# Side-chain preferences of a minibinder against a Micromonospora DUF6221 protein

The target, a DUF6221 family protein from Micromonospora, has the sequence: MDDLVTWLRAQLDEDERVATAARQAAPGAWVSMYRDVHAIDSQAGSTSRVLTADTGVLAVHAARQDPARVLRRVTAQRRILDLHTGAHECSTLVYRQGVPEVDAFSYVLETEHCTTVLLLAAEYADQPGYQPEWRPE

The starting design, an 84-residue minibinder, has the sequence: DDDIEELIKEIAKKMSSPLVKTLIKVVILAAKYAVERGDDDDDEEEQRFLQRFMQQNGFDKEQQKLARALYKKMKKKKKKKKKQ

In silico complex, binder last:
Amino acid sequence: MDDLVTWLRAQLDEDERVATAARQAAPGAWVSMYRDVHAIDSQAGSTSRVLTADTGVLAVHAARQDPARVLRRVTAQRRILDLHTGAHECSTLVYRQGVPEVDAFSYVLETEHCTTVLLLAAEYADQPGYQPEWRPE
Amino acid sequence: DDDIEELIKEIAKKMSSPLVKTLIKVVILAAKYAVERGDDDDDEEEQRFLQRFMQQNGFDKEQQKLARALYKKMKKKKKKKKKQ
């Protein structure tokens, strides 16, 4: 049983669940206007106000993380994870004199995790079940 | 009013019905923000909002010209209503 890959897939599943619910509640692209965030659904011909933030900067940030973008990110990260799960060839990071360098051609065994998988998991380092030994160097 | 209706009819010849509905709502929304701030000479945020919508929906040059014209007319109409 592969604890890292199983755990990471669960994080991606949770992001998908939350984003899918948000897309259903506020369909369309989220766009900020001052402190407000609006969902614009060009296919349905509708607009709705999603939220009002305390500042315009917060509204810009929130709109940039709309459900569709999150779902596209999850899809891309699953595909990257699949390419880097099991035995494969890829690059890894190594540190020489404290400076990160790419080791261009490492063969990763089926029982190992490459730097790419560790980097994907690092996005979720604040989530329950993240293991400190997964931190990339 | 007549100018706005004729412009919408011209727009409807160049876009699908759901997209026209959405454009009208986006334009009304942007015009409302511009008028409620009281400074429609500085409506850069509203114009960016409209521009993002047009880019997301693949508007060509003629469609963009018509959409901007609709926004300007709607803003002017709402400004007249606010003064009354």

The site spans the target's strands and loops from Ala29 to Thr47. Its strands offer a largely nonpolar surface of Ala29, Val31, Met33 and Ile40, bordered by the more polar Tyr34, Asp36 and His38. A target loop from Ser42 to Ala44 leads into a further strand, Gly45 to Thr47. The binder meets this surface with helices 2 and 3.

All structures and outcomes here are computed rather than measured, with changes in binding reflecting how a predictive model rates each variant's interface. Each mutant is compared with its parent, the best design at that point.

## The target's Ser42 loop and neighbouring strands

P18N, in binder helix 2, ranks better than the starting design. The proline only grazes the target's Ser42, Gln43 and Gly45, whereas the asparagine rests against Gln43 and Gly45 and hydrogen bonds to the Gln43 backbone. A small amide probably suits this loop because it can pair with exposed main-chain groups, which a proline ring cannot. This mutant becomes the parent.

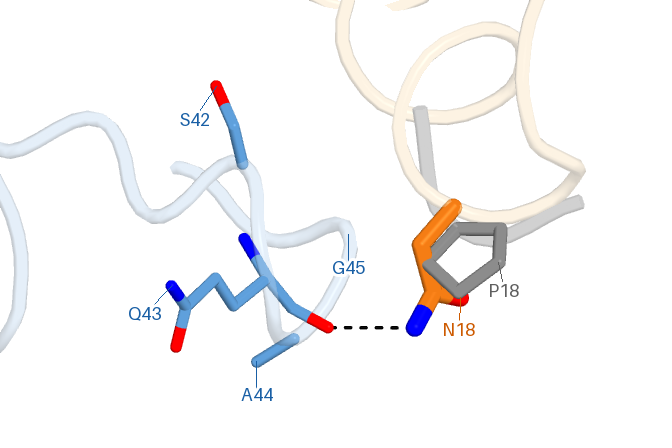
P18N beside target Ser42, Gln43, Ala44 and Gly45, with the old side chain in gray, the new one in orange and target residues in blue. Here and below, any dashes link polar atoms that lie close in one sampled model; the description keeps to bonds found in a majority of the models.

F49Y/F53W enlarges two aromatic residues in helix 3 and scores far below the parent. Binder Phe49 ordinarily lies across the target's Val31, Met33, His38 and Ile40, and binder Phe53 also meets Ile40. The mutant cannot be placed reliably on the target, so its contacts are unknown. Extra bulk or polarity may fit this surface poorly, but the two mutations cannot be judged separately.

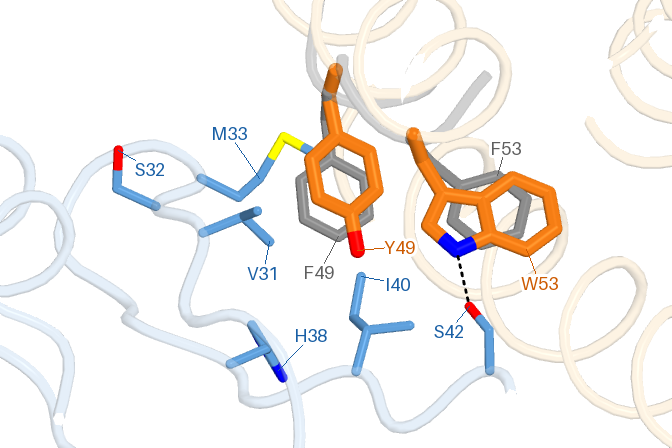
F49Y/F53W with target Val31, Met33, His38 and Ile40.

Y33F, in helix 2, is predicted to weaken binding. Binder Tyr33 sits against the target's Met33, Tyr34, Asp36 and His38, hydrogen bonding to Asp36 and His38. Phenylalanine keeps only the contacts with Met33 and Tyr34, and binder Glu45 loses its hydrogen bond to the target's Tyr34 backbone. An aromatic ring here seems to be better accommodated when it carries a hydroxyl for its polar neighbours.

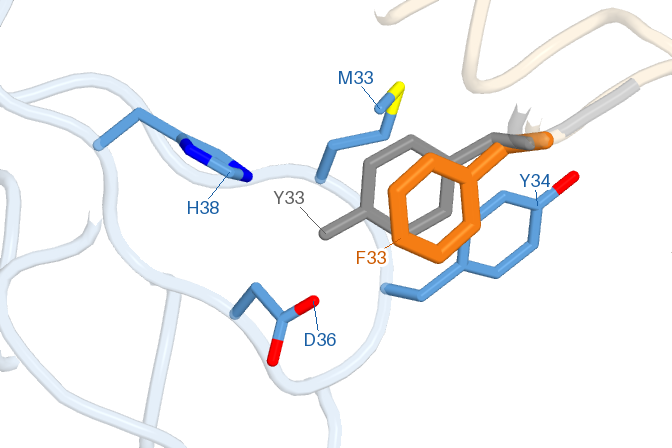
Y33F among target Met33, Tyr34, Asp36 and His38.

The helix 3 mutation Q56L scores above the parent. Glutamine makes only glancing contact with the target's Ala29 and Val31, while leucine settles against Ala29. Binder Leu29 also gains contact with target Met33. A nonpolar side chain is plausibly a better partner than an amide for the alanine's methyl group. The parent now carries P18N/Q56L.

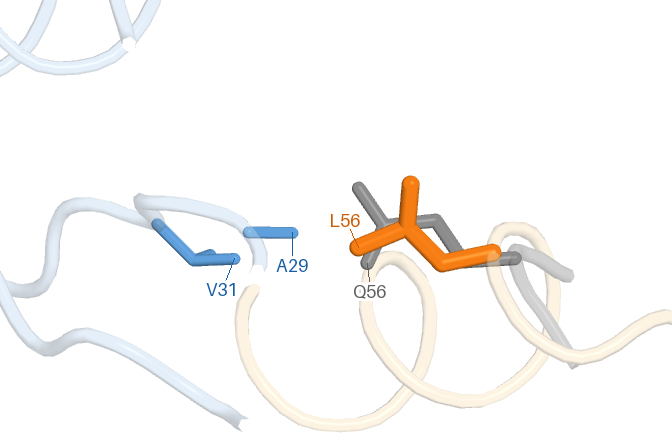
Q56L next to target Ala29 and Val31.

## The target's Gly45 strand and the rim around Tyr34

K25Q/R52P, which alters both helices, ranks far worse. In helix 2, glutamine keeps the lysine's hydrogen bond to the target's Gly45 backbone, adds bonds to the backbone and side chain of Thr47, and lies against Ser46 and Thr47. In helix 3, proline gives up the arginine's contact with target Val31. Among other shifts, binder Tyr33 loses its packing against target His38, and binder Glu46 its packing against target Met33. Proline lacks a backbone amide hydrogen and can distort a helix, though this pair alone cannot establish the cause.

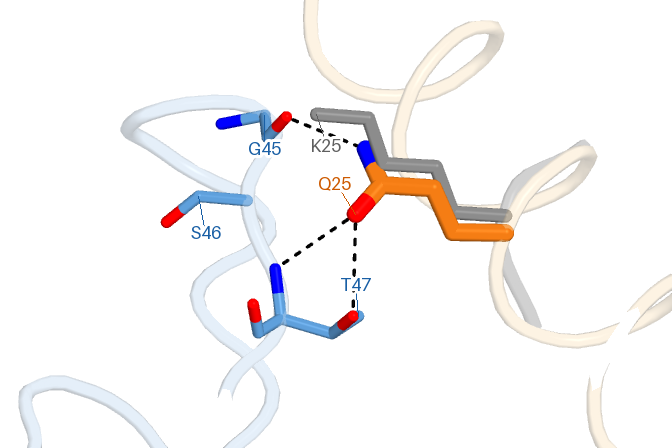
K25Q, from K25Q/R52P, with target Gly45, Ser46 and Thr47.

K25Q alone scores level with the parent and is not kept. Glutamine makes the same added hydrogen bonds to target Thr47, and binder Asn18 gains packing against target Ala44 and Gly45, while binder Leu29 loses target Met33. A richer set of contacts therefore need not improve a design. The comparison also points to R52P as the source of the preceding large loss, perhaps through disturbance of helix 3.

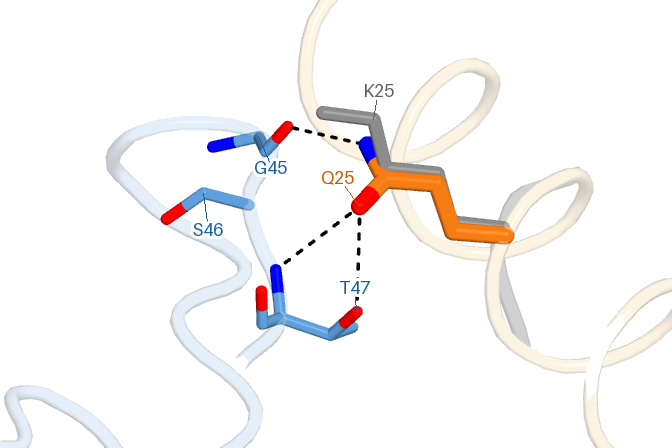
The single mutation K25Q beside target Gly45, Ser46 and Thr47.

R48Y, in helix 3, is predicted to be harmless but brings no gain, so the parent stands. Neither arginine nor tyrosine holds a consistent contact with the target, which probably explains why exchanging a charge for a ring matters so little.

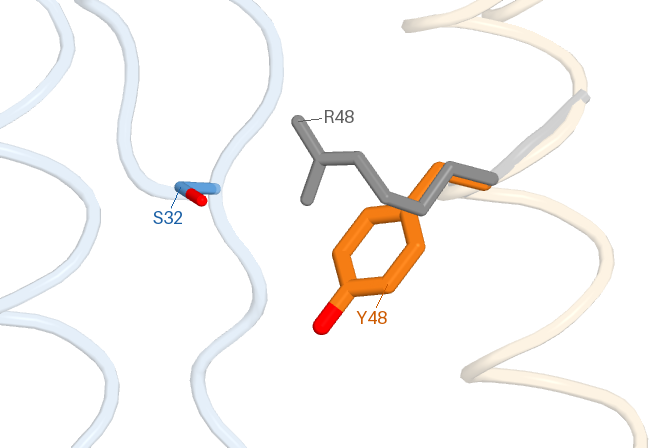
R48Y shown with target Ser32.

With K25M/Y33W, both in helix 2, the design ranks worse. Methionine trades the lysine's hydrogen bond to target Gly45 for packing against Ser46 and Thr47. Tryptophan still meets the target's Met33 and Tyr34 but loses Asp36 and His38. The resemblance to Y33F makes the tryptophan a reasonable suspect, although neither mutation is tested alone.

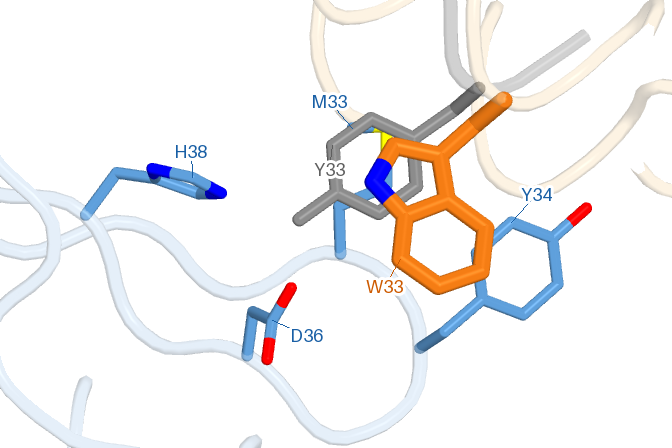
Y33W, from K25M/Y33W, with target Met33, Tyr34, Asp36 and His38.

R37M, further along helix 2, leaves predicted binding about the same and is not carried forward. Arginine both lies against target Tyr34 and hydrogen bonds to it, whereas methionine retains only the packing. The hydrogen bond thus appears dispensable when a long side chain still meets the tyrosine.

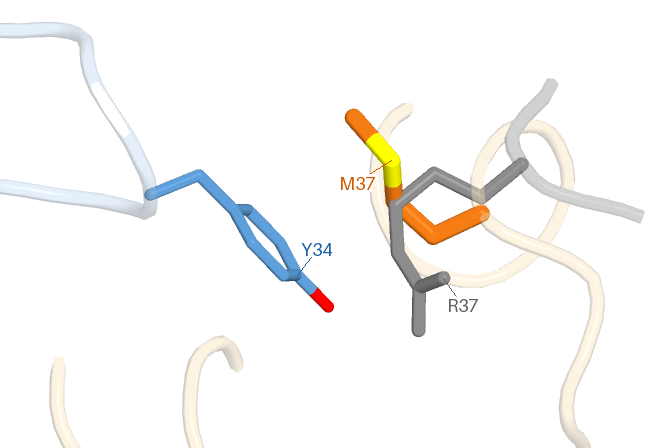
R37M next to target Tyr34.

## The nonpolar surface around target Val31 and Ile40

A30P/L56F is predicted to be harmful. In helix 2, proline turns the alanine's faint contact with target Met33 into firmer packing. In helix 3, phenylalanine extends beyond the leucine's partner, target Ala29, to reach Val31 and Ile40 as well. However, packing is lost between binder Tyr33 and target His38, and between binder Glu46 and target Met33. The same losses occur in the mutant containing R52P, suggesting strain from a helical proline, but the larger ring could also contribute.

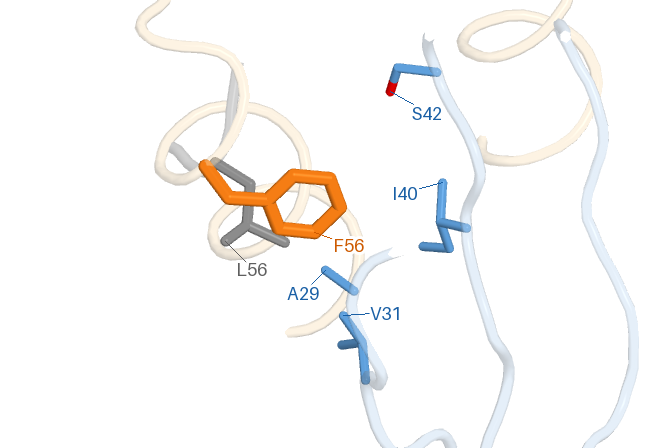
L56F, from A30P/L56F, with target Ala29, Val31, Ile40 and Ser42.

F49L scores below the parent. From helix 3, leucine still reaches the target's Val31 and Met33 but no longer His38 or Ile40. Binder Leu29 and Arg52 also lose their respective contacts with target Met33 and Val31. The broad, flat phenyl ring seems to bridge the strands in a way that a smaller, branched side chain cannot, even though both are hydrophobic.

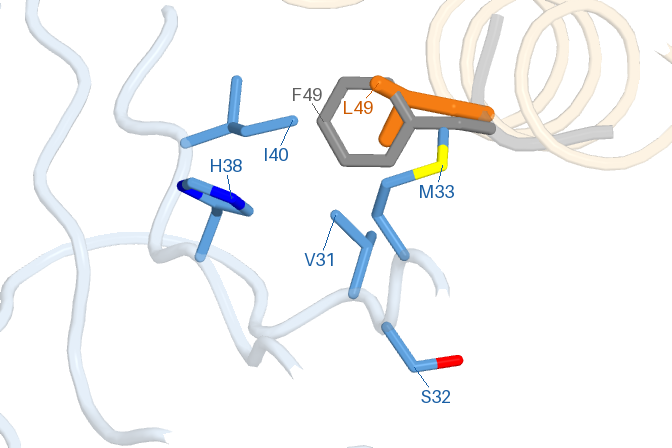
F49L over target Val31, Met33, His38 and Ile40.

L19V/F49L also ranks worse than the parent. Binder position 19, in helix 2, merely brushes target Ser42 as either leucine or valine, while binder Leu49 again falls short of target His38 and Ile40. F49L is unfavorable by itself and probably accounts for the result, with no sign that L19V compensates.

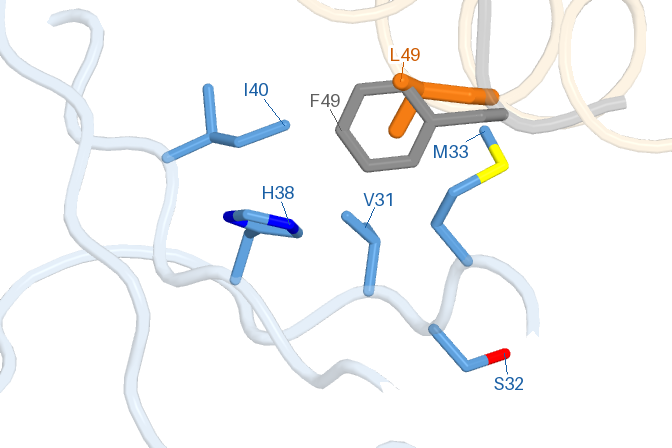
F49L, from L19V/F49L, with target Val31, Met33, His38 and Ile40.

Predicted binding weakens with N57W, in helix 3. Like the asparagine, tryptophan hydrogen bonds to target Ser42, and it adds packing against the target's Ala29, Ile40 and Ser42. Binder Leu56, however, loses its own contact with target Ala29. The bulky indole may be displacing a useful neighbour and offering too little in return.

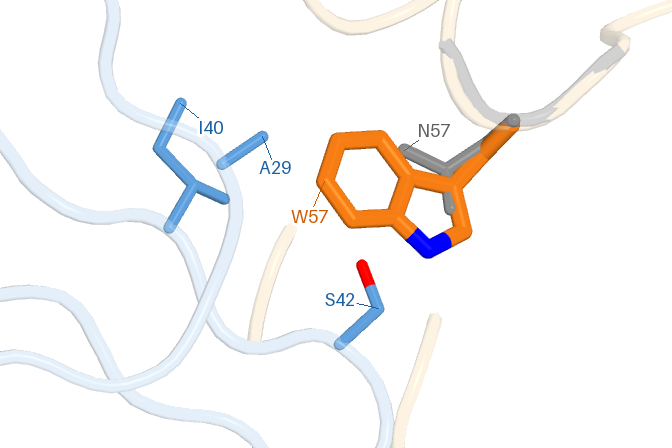
N57W beside target Ala29, Ile40 and Ser42.

## Across the site, from target Tyr34 to Thr47

Y33W/F53Q scores far below the parent. Here tryptophan lies against the target's Met33, Tyr34 and His38 and hydrogen bonds to Asp36, but lacks the tyrosine's bond to His38. Glutamine takes over the phenylalanine's contact with target Ile40. Elsewhere, binder Lys25 and Glu45 lose their bonds to the target backbone at Gly45 and Tyr34, and binder Leu29 loses target Met33. A larger ring in helix 2 and an amide against isoleucine may together unsettle the fit, though their shares are unresolved.

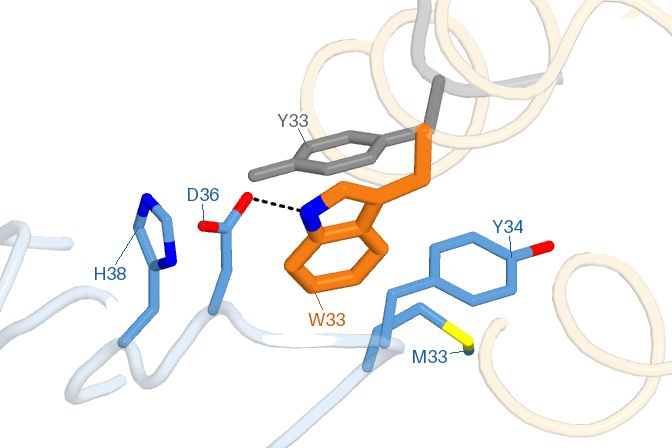
Y33W, from Y33W/F53Q, among target Met33, Tyr34, Asp36 and His38.

K21L/K25A removes two lysines from helix 2 and ranks about even with the parent, which is retained. Binder position 21 skims target Gly45 both before and after. Binder Ala25 cannot make the lysine's hydrogen bond and has only marginal contact with the target's Gly45 to Thr47, while binder Thr22 gains packing against Gly45. Together with K25Q, this suggests that hydrogen bonds from position 25 count for little.

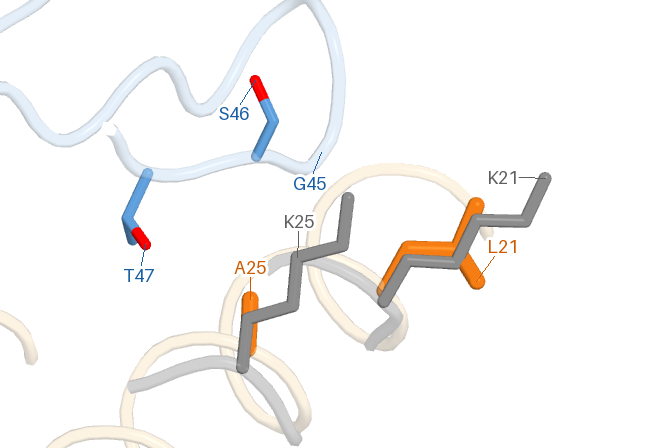
K21L/K25A alongside target Gly45, Ser46 and Thr47.

Y33K/F53S replaces an aromatic residue in each helix and is predicted to strengthen binding. Lysine keeps the contacts with target Met33 and Tyr34 but gives up those with Asp36 and His38, and serine still meets target Ile40. Binder Asn18 gains packing against target Ala44 and Gly45, and binder Leu29 exchanges target Met33 for Thr47.

These contacts do not readily explain the gain. Removing two rings may let the helices settle differently, and lysine may benefit from the negative charge of target Asp36, although no direct bond appears. Neither mutation can be credited alone, but the tyrosine's hydrogen bonds are evidently not required in this setting. Both mutations join P18N/Q56L in the parent.

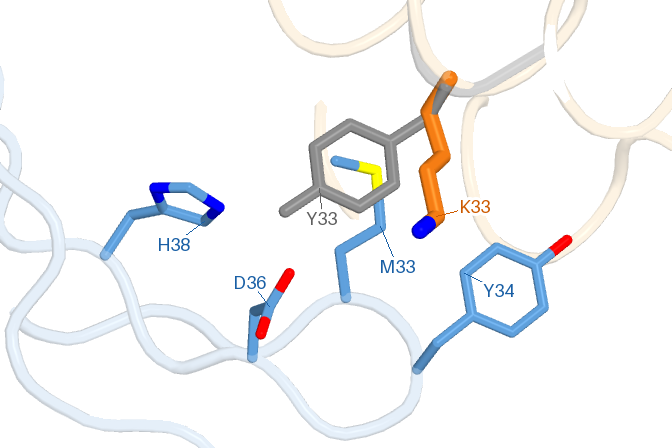
Y33K, from Y33K/F53S, with target Met33, Tyr34, Asp36 and His38.

Against this parent, R37K/S53N ranks worse. Lysine reproduces the arginine's packing and hydrogen bond with target Tyr34, whereas asparagine loosens the serine's contact with target Ile40 and only brushes Ser42. Binder Asn57 loses both its packing against target Ile40 and its bond to the Ser42 backbone, and binder Leu29 loses target Thr47. The changes suggest that the larger residue at binder position 53 disturbs its neighbour a helical turn away, although R37K is not excluded.

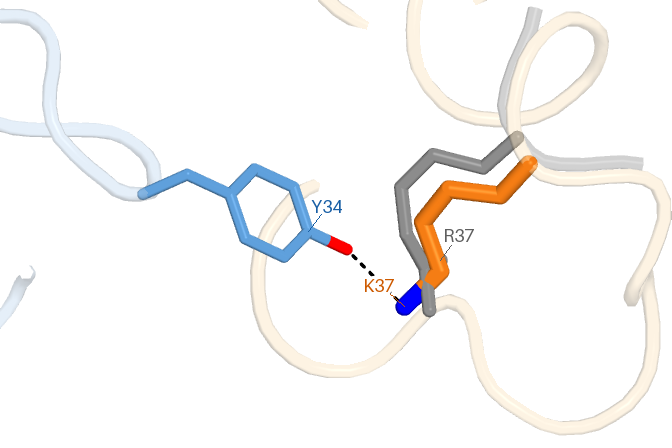
R37K, from R37K/S53N, beside target Tyr34.

K25Q/E45P is predicted to be neutral and is not adopted. Glutamine again adds contacts with the target's Ser46 and Thr47, while binder Leu29 loses its contact with Thr47. In helix 3, proline stays against target Tyr34 without the glutamate's bond to its backbone. Proline thus seems tolerable here, perhaps because it lies earlier in the helix than position 52.

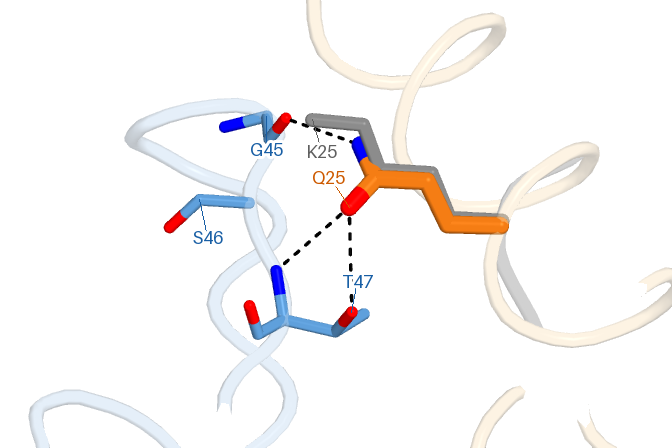
K25Q, from K25Q/E45P, next to target Gly45, Ser46 and Thr47.

N18Y/N57H, exchanging an asparagine in each helix for a ring, ranks far worse. Tyrosine still meets the target's Gln43 and Ala44 but loses Gly45 and the bond to the Gln43 backbone. Histidine keeps the packing against target Ile40 and Ser42 and the bond to the serine side chain, but not the bond to its backbone. Binder Ser53 also loses target Ile40. Losing these main-chain hydrogen bonds on the same loop is a plausible cause, though the mutations are not separated.

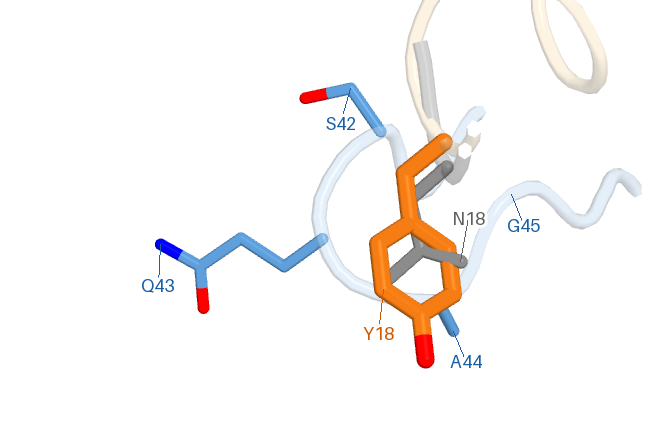
N18Y, from N18Y/N57H, with target Ser42, Gln43, Ala44 and Gly45.

## The interface as a whole

The best design carries P18N/Y33K/F53S/Q56L. It ranks far better than the starting design, and its interface is predicted with confidence.

Its sequence is: DDDIEELIKEIAKKMSSNLVKTLIKVVILAAKKAVERGDDDDDEEEQRFLQRSMQLNGFDKEQQKLARALYKKMKKKKKKKKKQ

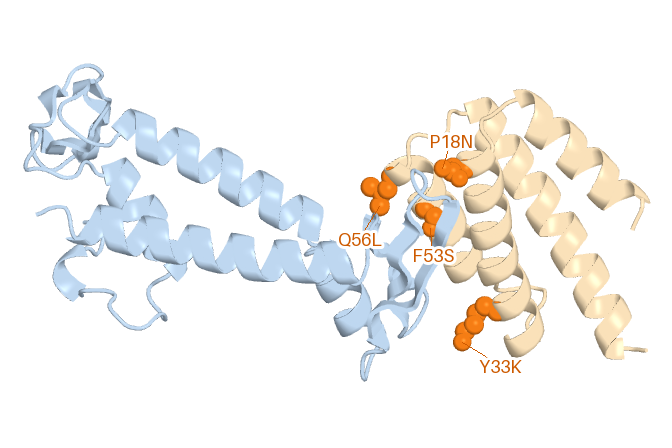
The final complex, with the target in pale blue, the binder in pale orange and the side chains that differ from the start as orange spheres.

The predictions favor a binder that covers the target's strands with nonpolar side chains and holds the Ser42 loop with small amides. Phenylalanine at binder position 49 spans target Val31, Met33, His38 and Ile40, and leucine at 56 covers target Ala29. Asparagines at binder positions 18 and 57 hydrogen bond to the target backbone at Gln43 and Ser42, respectively. Binder Thr22, Val26 and Leu29 supply further packing, and Glu46 engages target Met33 and Tyr34, but alternatives at these positions are untested.

Binder positions 33 and 53 are best treated together. With phenylalanine at 53, tyrosine is preferred to phenylalanine at 33, yet lysine at 33 with serine at 53 ranks higher still. Position 37 accepts arginine or methionine against target Tyr34, and positions 21, 25, 45 and 48 appear permissive.

The predictions disfavor shrinking binder Phe49 to leucine and replacing Asn57 with tryptophan. On the evidence of paired mutations, they also argue against proline at 52 and possibly 30, tryptophan at 33, larger rings at 49 and 53 together, and rings in place of both loop-binding asparagines. Added contacts are not enough to make a mutation favorable, particularly when they come at the expense of those a neighbouring residue already makes.